Changing a nanobody against a Shewanella HigB toxin

The target is a HigB family toxin from a Shewanella type II toxin-antitoxin system, possibly one domain of it: MRLLGQIKLKATQECGSDIGLWIAIWIGELSFANWKETNDVLEAYPRVEQKGANVFVFPVSDSSHRIKILLSFEKGTALIQEVYKNE

The starting binder is a nanobody (VHH): QVQLVESGGGLVQAGDSLRLSCAASGRTFSKYNMGWFRQALGKEREFVAVIIWRNGMAYYTDSVKGRFTISRDNAKNTVYLQMNSLKPEDTAVYYCARLDGDSADYIIRSGGYDYWGQGTQVTVSS

The predicted pose of the binder on its target:
Amino acid sequence: MRLLGQIKLKATQECGSDIGLWIAIWIGELSFANWKETNDVLEAYPRVEQKGANVFVFPVSDSSHRIKILLSFEKGTALIQEVYKNE
Amino acid sequence: QVQLVESGGGLVQAGDSLRLSCAASGRTFSKYNMGWFRQALGKEREFVAVIIWRNGMAYYTDSVKGRFTISRDNAKNTVYLQMNSLKPEDTAVYYCARLDGDSADYIIRSGGYDYWGQGTQVTVSS
């Protein structure tokens, strides 16, 4: 998948070794992911929350940080909409 | 079944280098992500490094970045950890492990690994 909006990750990548490491691996995995439907996403990331037809929220490691993305399965793209801390 | 055997540990001085080897038995070594973890006395087992079989990418915990290098030789079914500029904080038992998953949630956690070696002791004196 092509990941768009990666600049939104920058501040969160600096928050600690496990958070930055998880994000680096997650970016790498998305580049090779061939997700065709919601089940492919949930199988790879069982803790993902679906917030709409194509909107997914990824918990970052064991942290309160979240990455919200809009997926286009047809286009093979993932757009980062928001990176936030869920307190 | 899969057996992992680590070697190359020992007692060294700060600033020295060591190379750990992890020999794997079995035919499907080349299609698995392989990782190194370590456990210092009185501490939990922590992630050190992983090498991804699909793309050859390697990832490291921050405390070893720039000093440690993970690599693999599929012909020998062996994973290596080159450890340069060793510090007393690197003192631990080092474990090789095979990953049973692909996502970032599994890679950095010990619970995502289905086979473990017996460990090799690395002791770095000041």

Residues are numbered sequentially along each chain, without an antibody scheme. The site spans a target helix bearing L21, W22, I25, E29 and F32, and neighbouring loops bearing Y45, R47 and D62. The binder meets it mainly through CDR2 and CDR3.

All structures and binding changes here are a computational model's predictions, not observations. Each round is compared with the reference, the best design so far.

Problem: Suppose S103D+R109L is introduced into the starting binder. What happens to binding?

Solution: Predicted binding decreases sharply, and both changes are dropped. In CDR3, S103 had hydrogen-bonded to the backbone of target A44 and touched Y45, while R109 formed a salt bridge with target D62. The variant cannot be placed reliably. Leucine cannot make that bridge, and aspartate cannot donate a hydrogen bond as serine does, so either could be responsible.

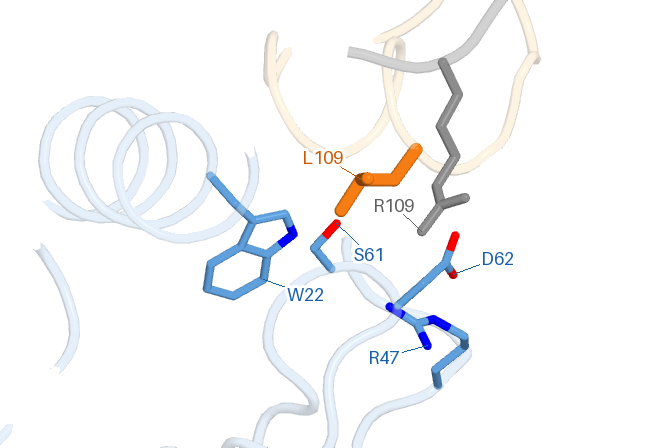
R109L, laid onto the earlier pose near target W22, R47, S61 and D62, with the old side chain gray, the new one orange and target residues blue. In every panel, a dashed line is a polar contact in that particular model; the discussion ignores those that don't recur across predictions.

Problem: Gain, loss or no change from N55I+I108M?

Solution: Essentially no change is predicted, so the reference stays. In CDR2, isoleucine rests on target F32 as asparagine did. In CDR3, the flexible methionine reaches beyond target L21 to D18, W22 and I25, and binder Y106 picks up target P46. The wider contact brings no net benefit.

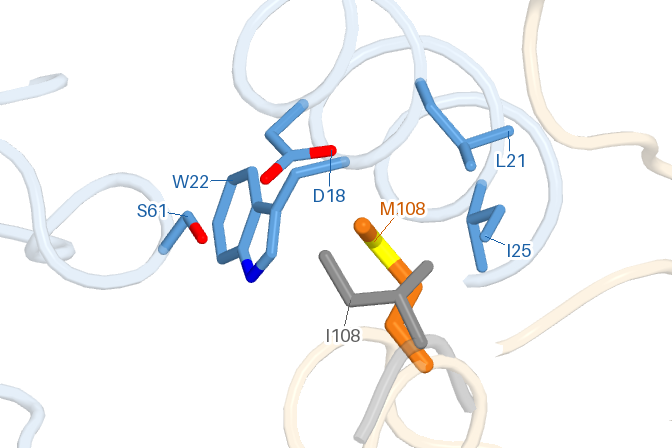
I108M beside target D18, L21, W22 and I25.

Problem: What does T28G+A104P do to affinity for the target?

Solution: It leaves computed affinity about the same, and is not kept. Position 28, in CDR1, has no lasting contact either way. In CDR3, proline keeps alanine's packing against target W22, I25 and W26 and touches Y45, but the backbone hydrogen bonds to E29 and Y45 disappear. Proline lacks an amide hydrogen, though its rigidity may compensate.

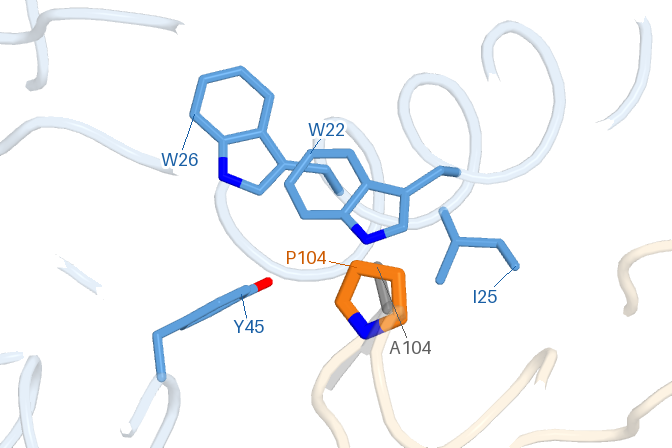
A104P among target W22, I25, W26 and Y45.

Problem: Is this binder improved by Y59V+D102Y?

Solution: It appears not; predicted binding worsens, and the reference stands. Y59, in CDR2, lay across target A24 and I25, whereas the shorter valine reaches only I25. In CDR3, position 102 trades a glancing contact with target E29 for packing against A44. Reduced coverage of the helix may be the cost, though neither change is tested alone.

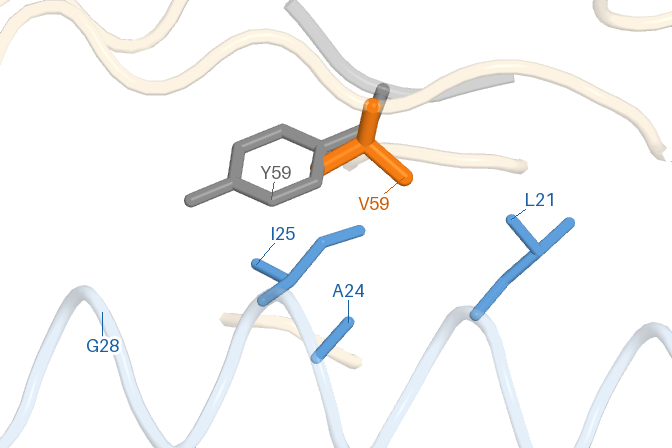
Y59V beside target L21, A24, I25 and G28.

Problem: Relative to the reference, is the A104P+Y106R variant a tighter or a looser binder?

Solution: Neither; modelled affinity roughly matches, and the changes are set aside. Proline again keeps the hydrophobic contacts without the backbone hydrogen bonds. Y106, in CDR3, only brushed target A44 and P46, and arginine finds no steady partner, so little seems at stake there in this pose.

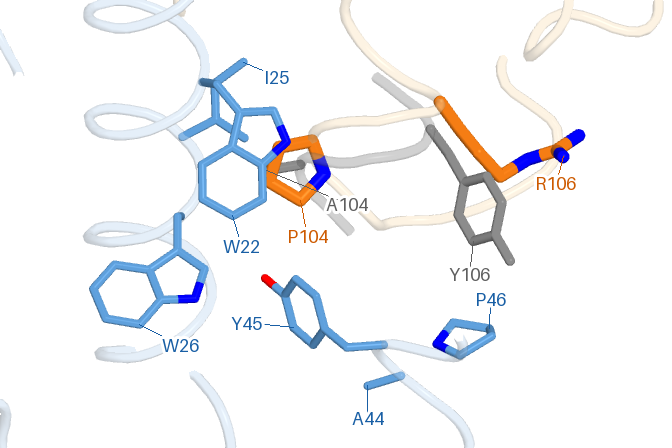
A104P+Y106R near target W22, I25, W26, Y45 and P46.

Problem: Should I worry that N55H+Y59L might wreck binding?

Solution: Yes, binding is predicted to worsen, so neither change stays. Histidine keeps target F32 and adds G28. Leucine holds I25 but swaps A24 for L21, and the binder's framework D62 loses target S17. This second setback involving Y59 suggests that an aliphatic side chain substitutes poorly for its ring.

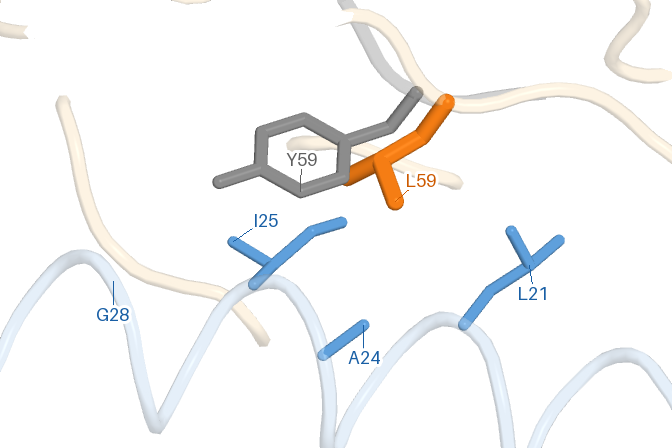
Y59L beside target L21, A24, I25 and G28.

Problem: If N55F+I107W goes in, what happens to binding?

Solution: Binding is expected to decrease, and the reference is retained. Position 55 still touches target F32, and position 107, in CDR3, still touches I25. The contacts do not explain the loss, although the larger rings gain no new partners for their bulk.

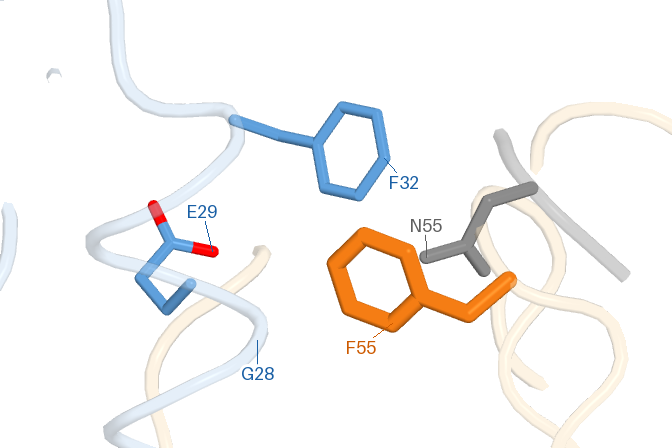
N55F near target G28, E29 and F32.

Problem: Does R54K+A104E bring a gain, a loss or no change?

Solution: A predicted gain, and this becomes the reference. Position 54, in CDR2, has no steady contact before or after. E104 gives up alanine's contacts with target W22, I25 and W26 and its backbone bonds to E29 and Y45. It instead lies against E29 and Y45 and bonds backbone to backbone with A44.

Meanwhile binder N55 gains a hydrogen bond to target E29, binder M57 reaches F32, and binder Y59 moves from A24 to G28. Binder D62 and S103 lose target S17 and Y45, respectively. Better seating of CDR2 may outweigh the like charges of E104 and target E29, but neither change can be credited alone.

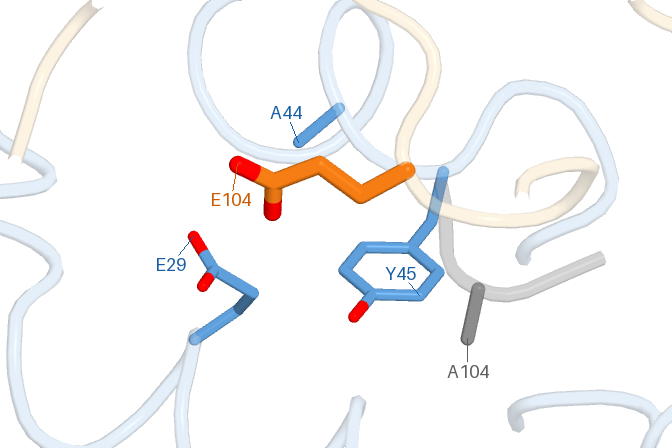
A104E near target E29, A44 and Y45, with the old binder laid onto the new pose.

Problem: Tell me what Y59D+E104F does to affinity.

Solution: It greatly lowers predicted affinity and is discarded. In the reference, Y59 covers target I25, G28 and E29 and hydrogen-bonds to E29's side chain and backbone, while E104 sits against E29 and Y45. No dependable pose emerges for the variant. Aspartate would bring negative charge toward E29, and phenylalanine might crowd the site.

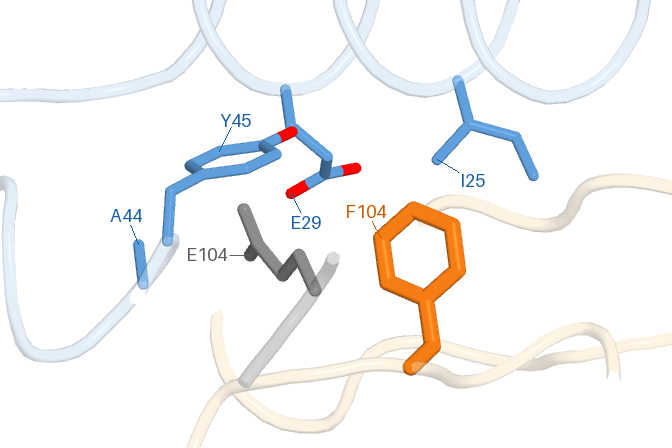
E104F laid onto the earlier pose near target I25, E29, A44 and Y45.

Problem: Does I107T improve the binder?

Solution: It appears not; modelled binding is far worse, so isoleucine stays. Threonine still touches target I25, but binder N55, M57 and Y59 lose their respective contacts with target E29, F32 and G28. A smaller, more polar side chain on this hydrophobic spot seems to unsettle CDR2 as well.

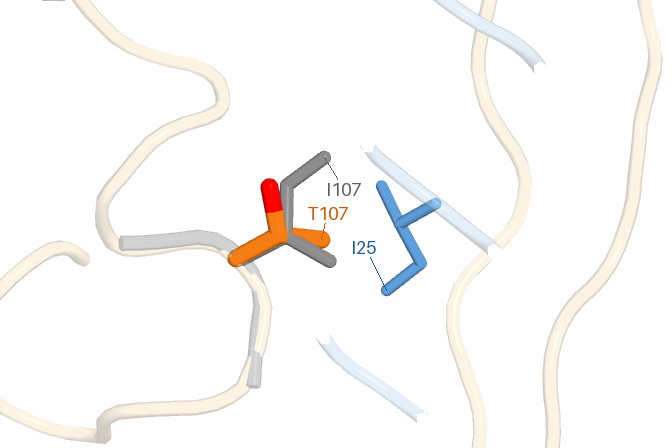
I107T against target I25.

Problem: Is the I108V+R109D variant tighter or looser than the reference?

Solution: Much looser, by prediction, and it goes no further. I108 had rested on target D18 and L21, and R109 bridged to target D62. The variant's placement is uncertain. Valine shortens the hydrophobic reach, and aspartate would face an acidic partner with a like charge.

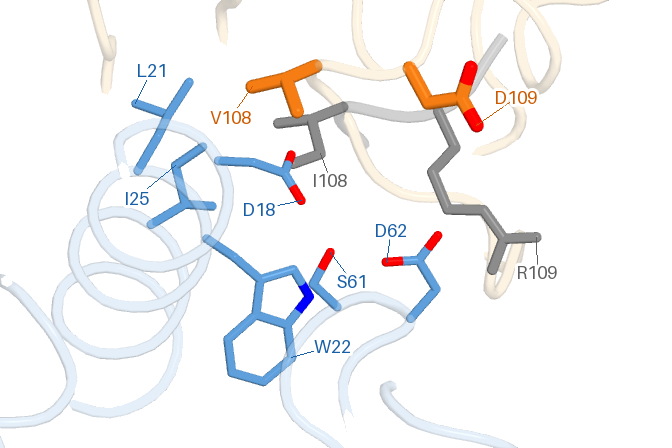
I108V+R109D near target D18, L21, W22 and D62.

Problem: I'm worried Y106D+I107S might wreck binding. Should I be?

Solution: Yes, binding is predicted to worsen severely, and the pair is dropped. Y106 had packed against target P46 and R47, and I107 against I25. The model finds no convincing fit afterwards. Serine at 107 echoes the threonine result, though the aspartate may contribute too.

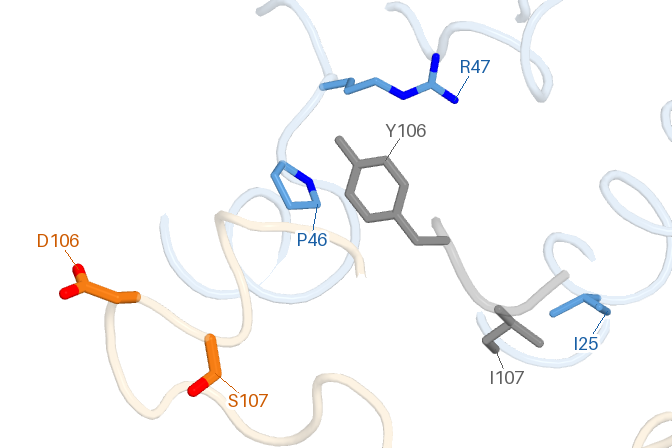
Y106D+I107S laid onto the earlier pose near target I25, P46 and R47.

Problem: What happens to binding with Y59W+Y106P?

Solution: Computed binding decreases steeply, leaving the reference in place. Tryptophan lacks the hydroxyl that Y59 can offer target E29, and proline removes the ring that lay on target P46 and R47. Without a trustworthy pose, this round cannot separate the two.

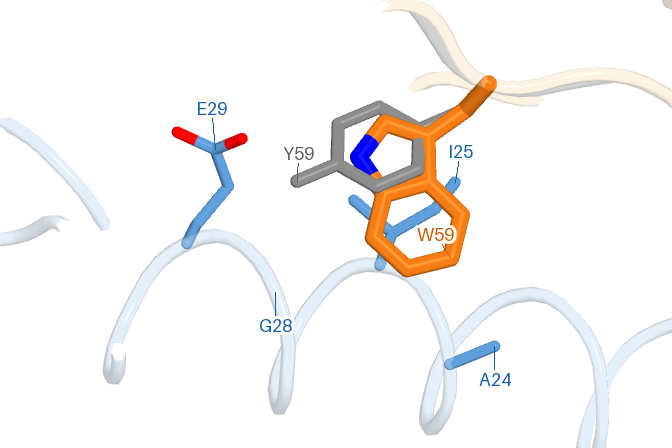
Y59W laid onto the earlier pose near target A24, I25, G28 and E29.

Problem: Gain, loss or no change from Y106P alone?

Solution: A large predicted loss, so it is not kept. Where tyrosine met target P46 and R47, proline leaves no reliable pose. Since arginine was tolerated here earlier, the likelier problem is proline's constraint on the CDR3 backbone. This change suffices to account for the previous round, leaving Y59W unresolved.

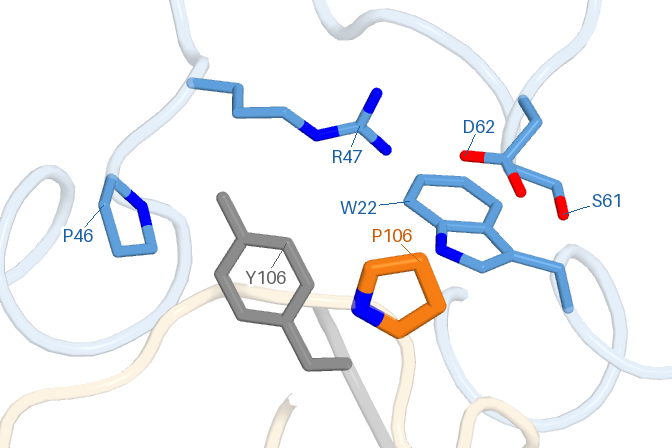
Y106P laid onto the earlier pose near target W22, P46, R47 and D62.

Problem: What does N55S do to affinity?

Solution: It raises predicted affinity and joins the reference. Serine keeps asparagine's hydrogen bond to target E29 and its contact with F32. Binder D105 gains packing against target R47, while binder M57 loses F32 and binder Y106 loses P46. The contacts give no clear explanation, but a smaller donor may fit more comfortably.

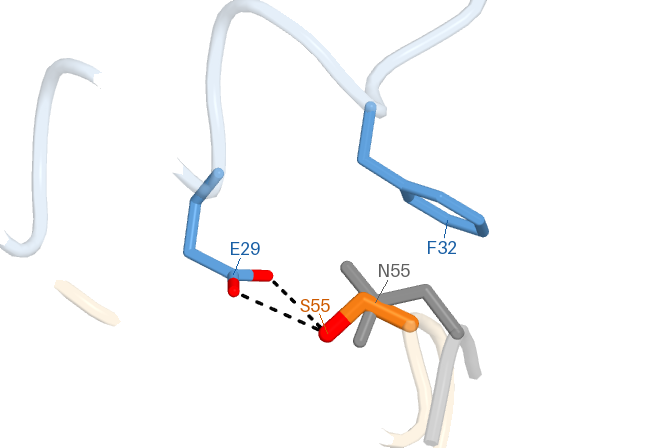
N55S beside target E29 and F32.

Problem: Is the binder improved by D105N+Y106R?

Solution: It appears so; predicted binding strengthens, and both changes carry forward. In CDR3, D105 had lain along target Y45, P46 and R47, forming a salt bridge with R47. Neutral asparagine keeps the backbone hydrogen bond to target W22 but turns to S61, bonding to its backbone. Position 106 leaves R47 and, as arginine, bridges to target D62.

Binder K54 and R109 now form salt bridges with target E43 and D18, respectively, and binder M57 regains F32. Binder S103 leaves target P46, and binder E104 moves clear of E29. Better charge matching plausibly explains the gain. Y106R brought no benefit alongside A104P, so its value may depend on its neighbours.

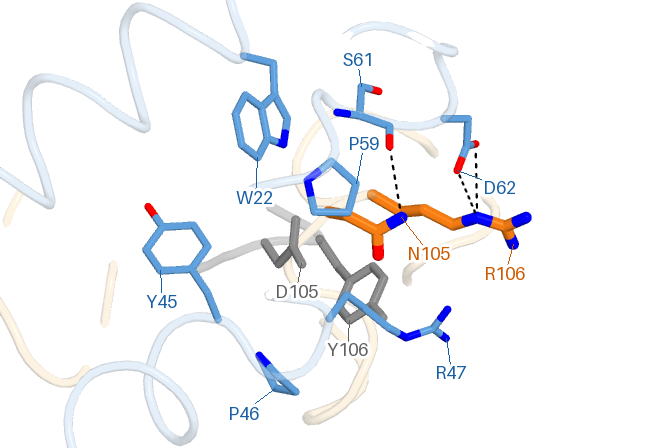
D105N+Y106R near target W22, R47, S61 and D62.

Problem: Against the reference, does S55L bind more tightly or more loosely?

Solution: Far more loosely in the model, so serine stays. S55 hydrogen-bonded to target E29 beside F32; leucine cannot, and no pose is well supported. Isoleucine was tolerated here, alongside I108M, before that bond formed, suggesting that the need for a small polar residue belongs to the later arrangement.

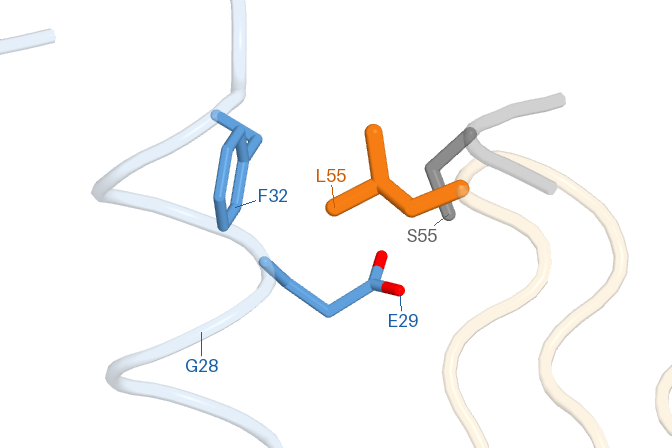
S55L near target G28, E29 and F32.

Problem: Is there reason to fear that Y59L+E104L will wreck binding?

Solution: Yes, binding is predicted to worsen greatly, and neither change is kept. Y59 had covered target I25 and G28 and hydrogen-bonded to E29, while E104 rested on Y45. The variant has no credible placement. Leucine cannot supply tyrosine's hydroxyl, though the change at 104 may also matter.

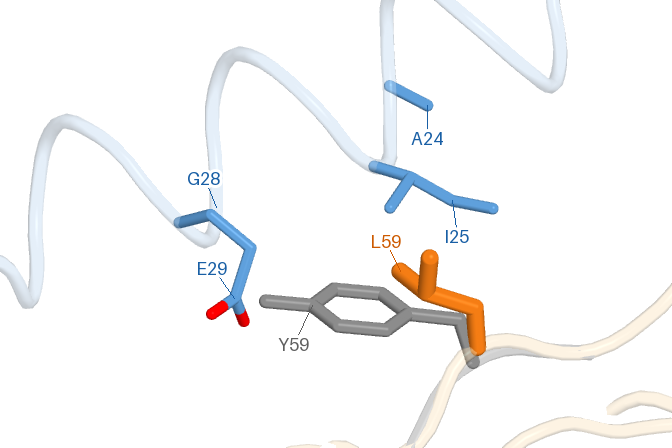
Y59L laid onto the earlier pose near target A24, I25, G28 and E29.

The best design overall carries R54K+N55S+A104E+D105N+Y106R and is predicted to bind far better than the start, with a confidently modelled interface: QVQLVESGGGLVQAGDSLRLSCAASGRTFSKYNMGWFRQALGKEREFVAVIIWKSGMAYYTDSVKGRFTISRDNAKNTVYLQMNSLKPEDTAVYYCARLDGDSENRIIRSGGYDYWGQGTQVTVSS

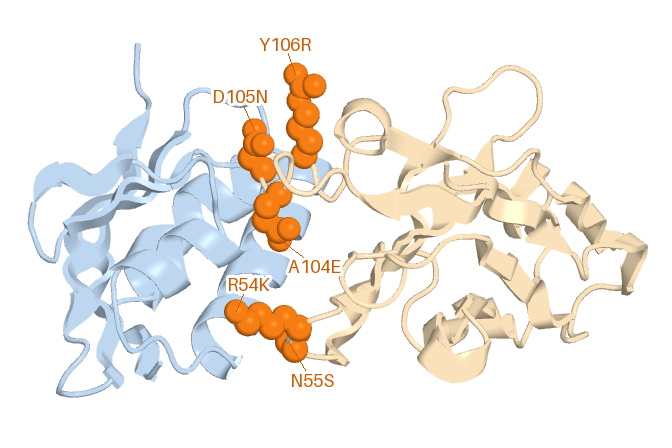
The whole final complex, with the target pale blue, the binder pale orange and side chains that differ from the start as orange spheres.

For this target, the predictions favor hydrophobic cover on the helix: binder I107 on target I25, I108 on L21 and W22, framework F47 on L21, and M57 on F32. Target E29 suits hydrogen-bond donors, namely a small serine at binder position 55 and tyrosine at 59. Around this core, they favor positive binder residues facing acidic target residues: K54 to E43, R106 to D62 and R109 to D18. Binder E104 rests on target Y45 and neutral N105 bonds to target W22 and S61, though both arrived in paired changes.

The clearest things to avoid, each tested alone, are threonine at 107, proline at 106 and leucine at 55. Replacing Y59 or R109, or putting a large hydrophobic residue at 104, is also disfavored, but that evidence comes only from pairs.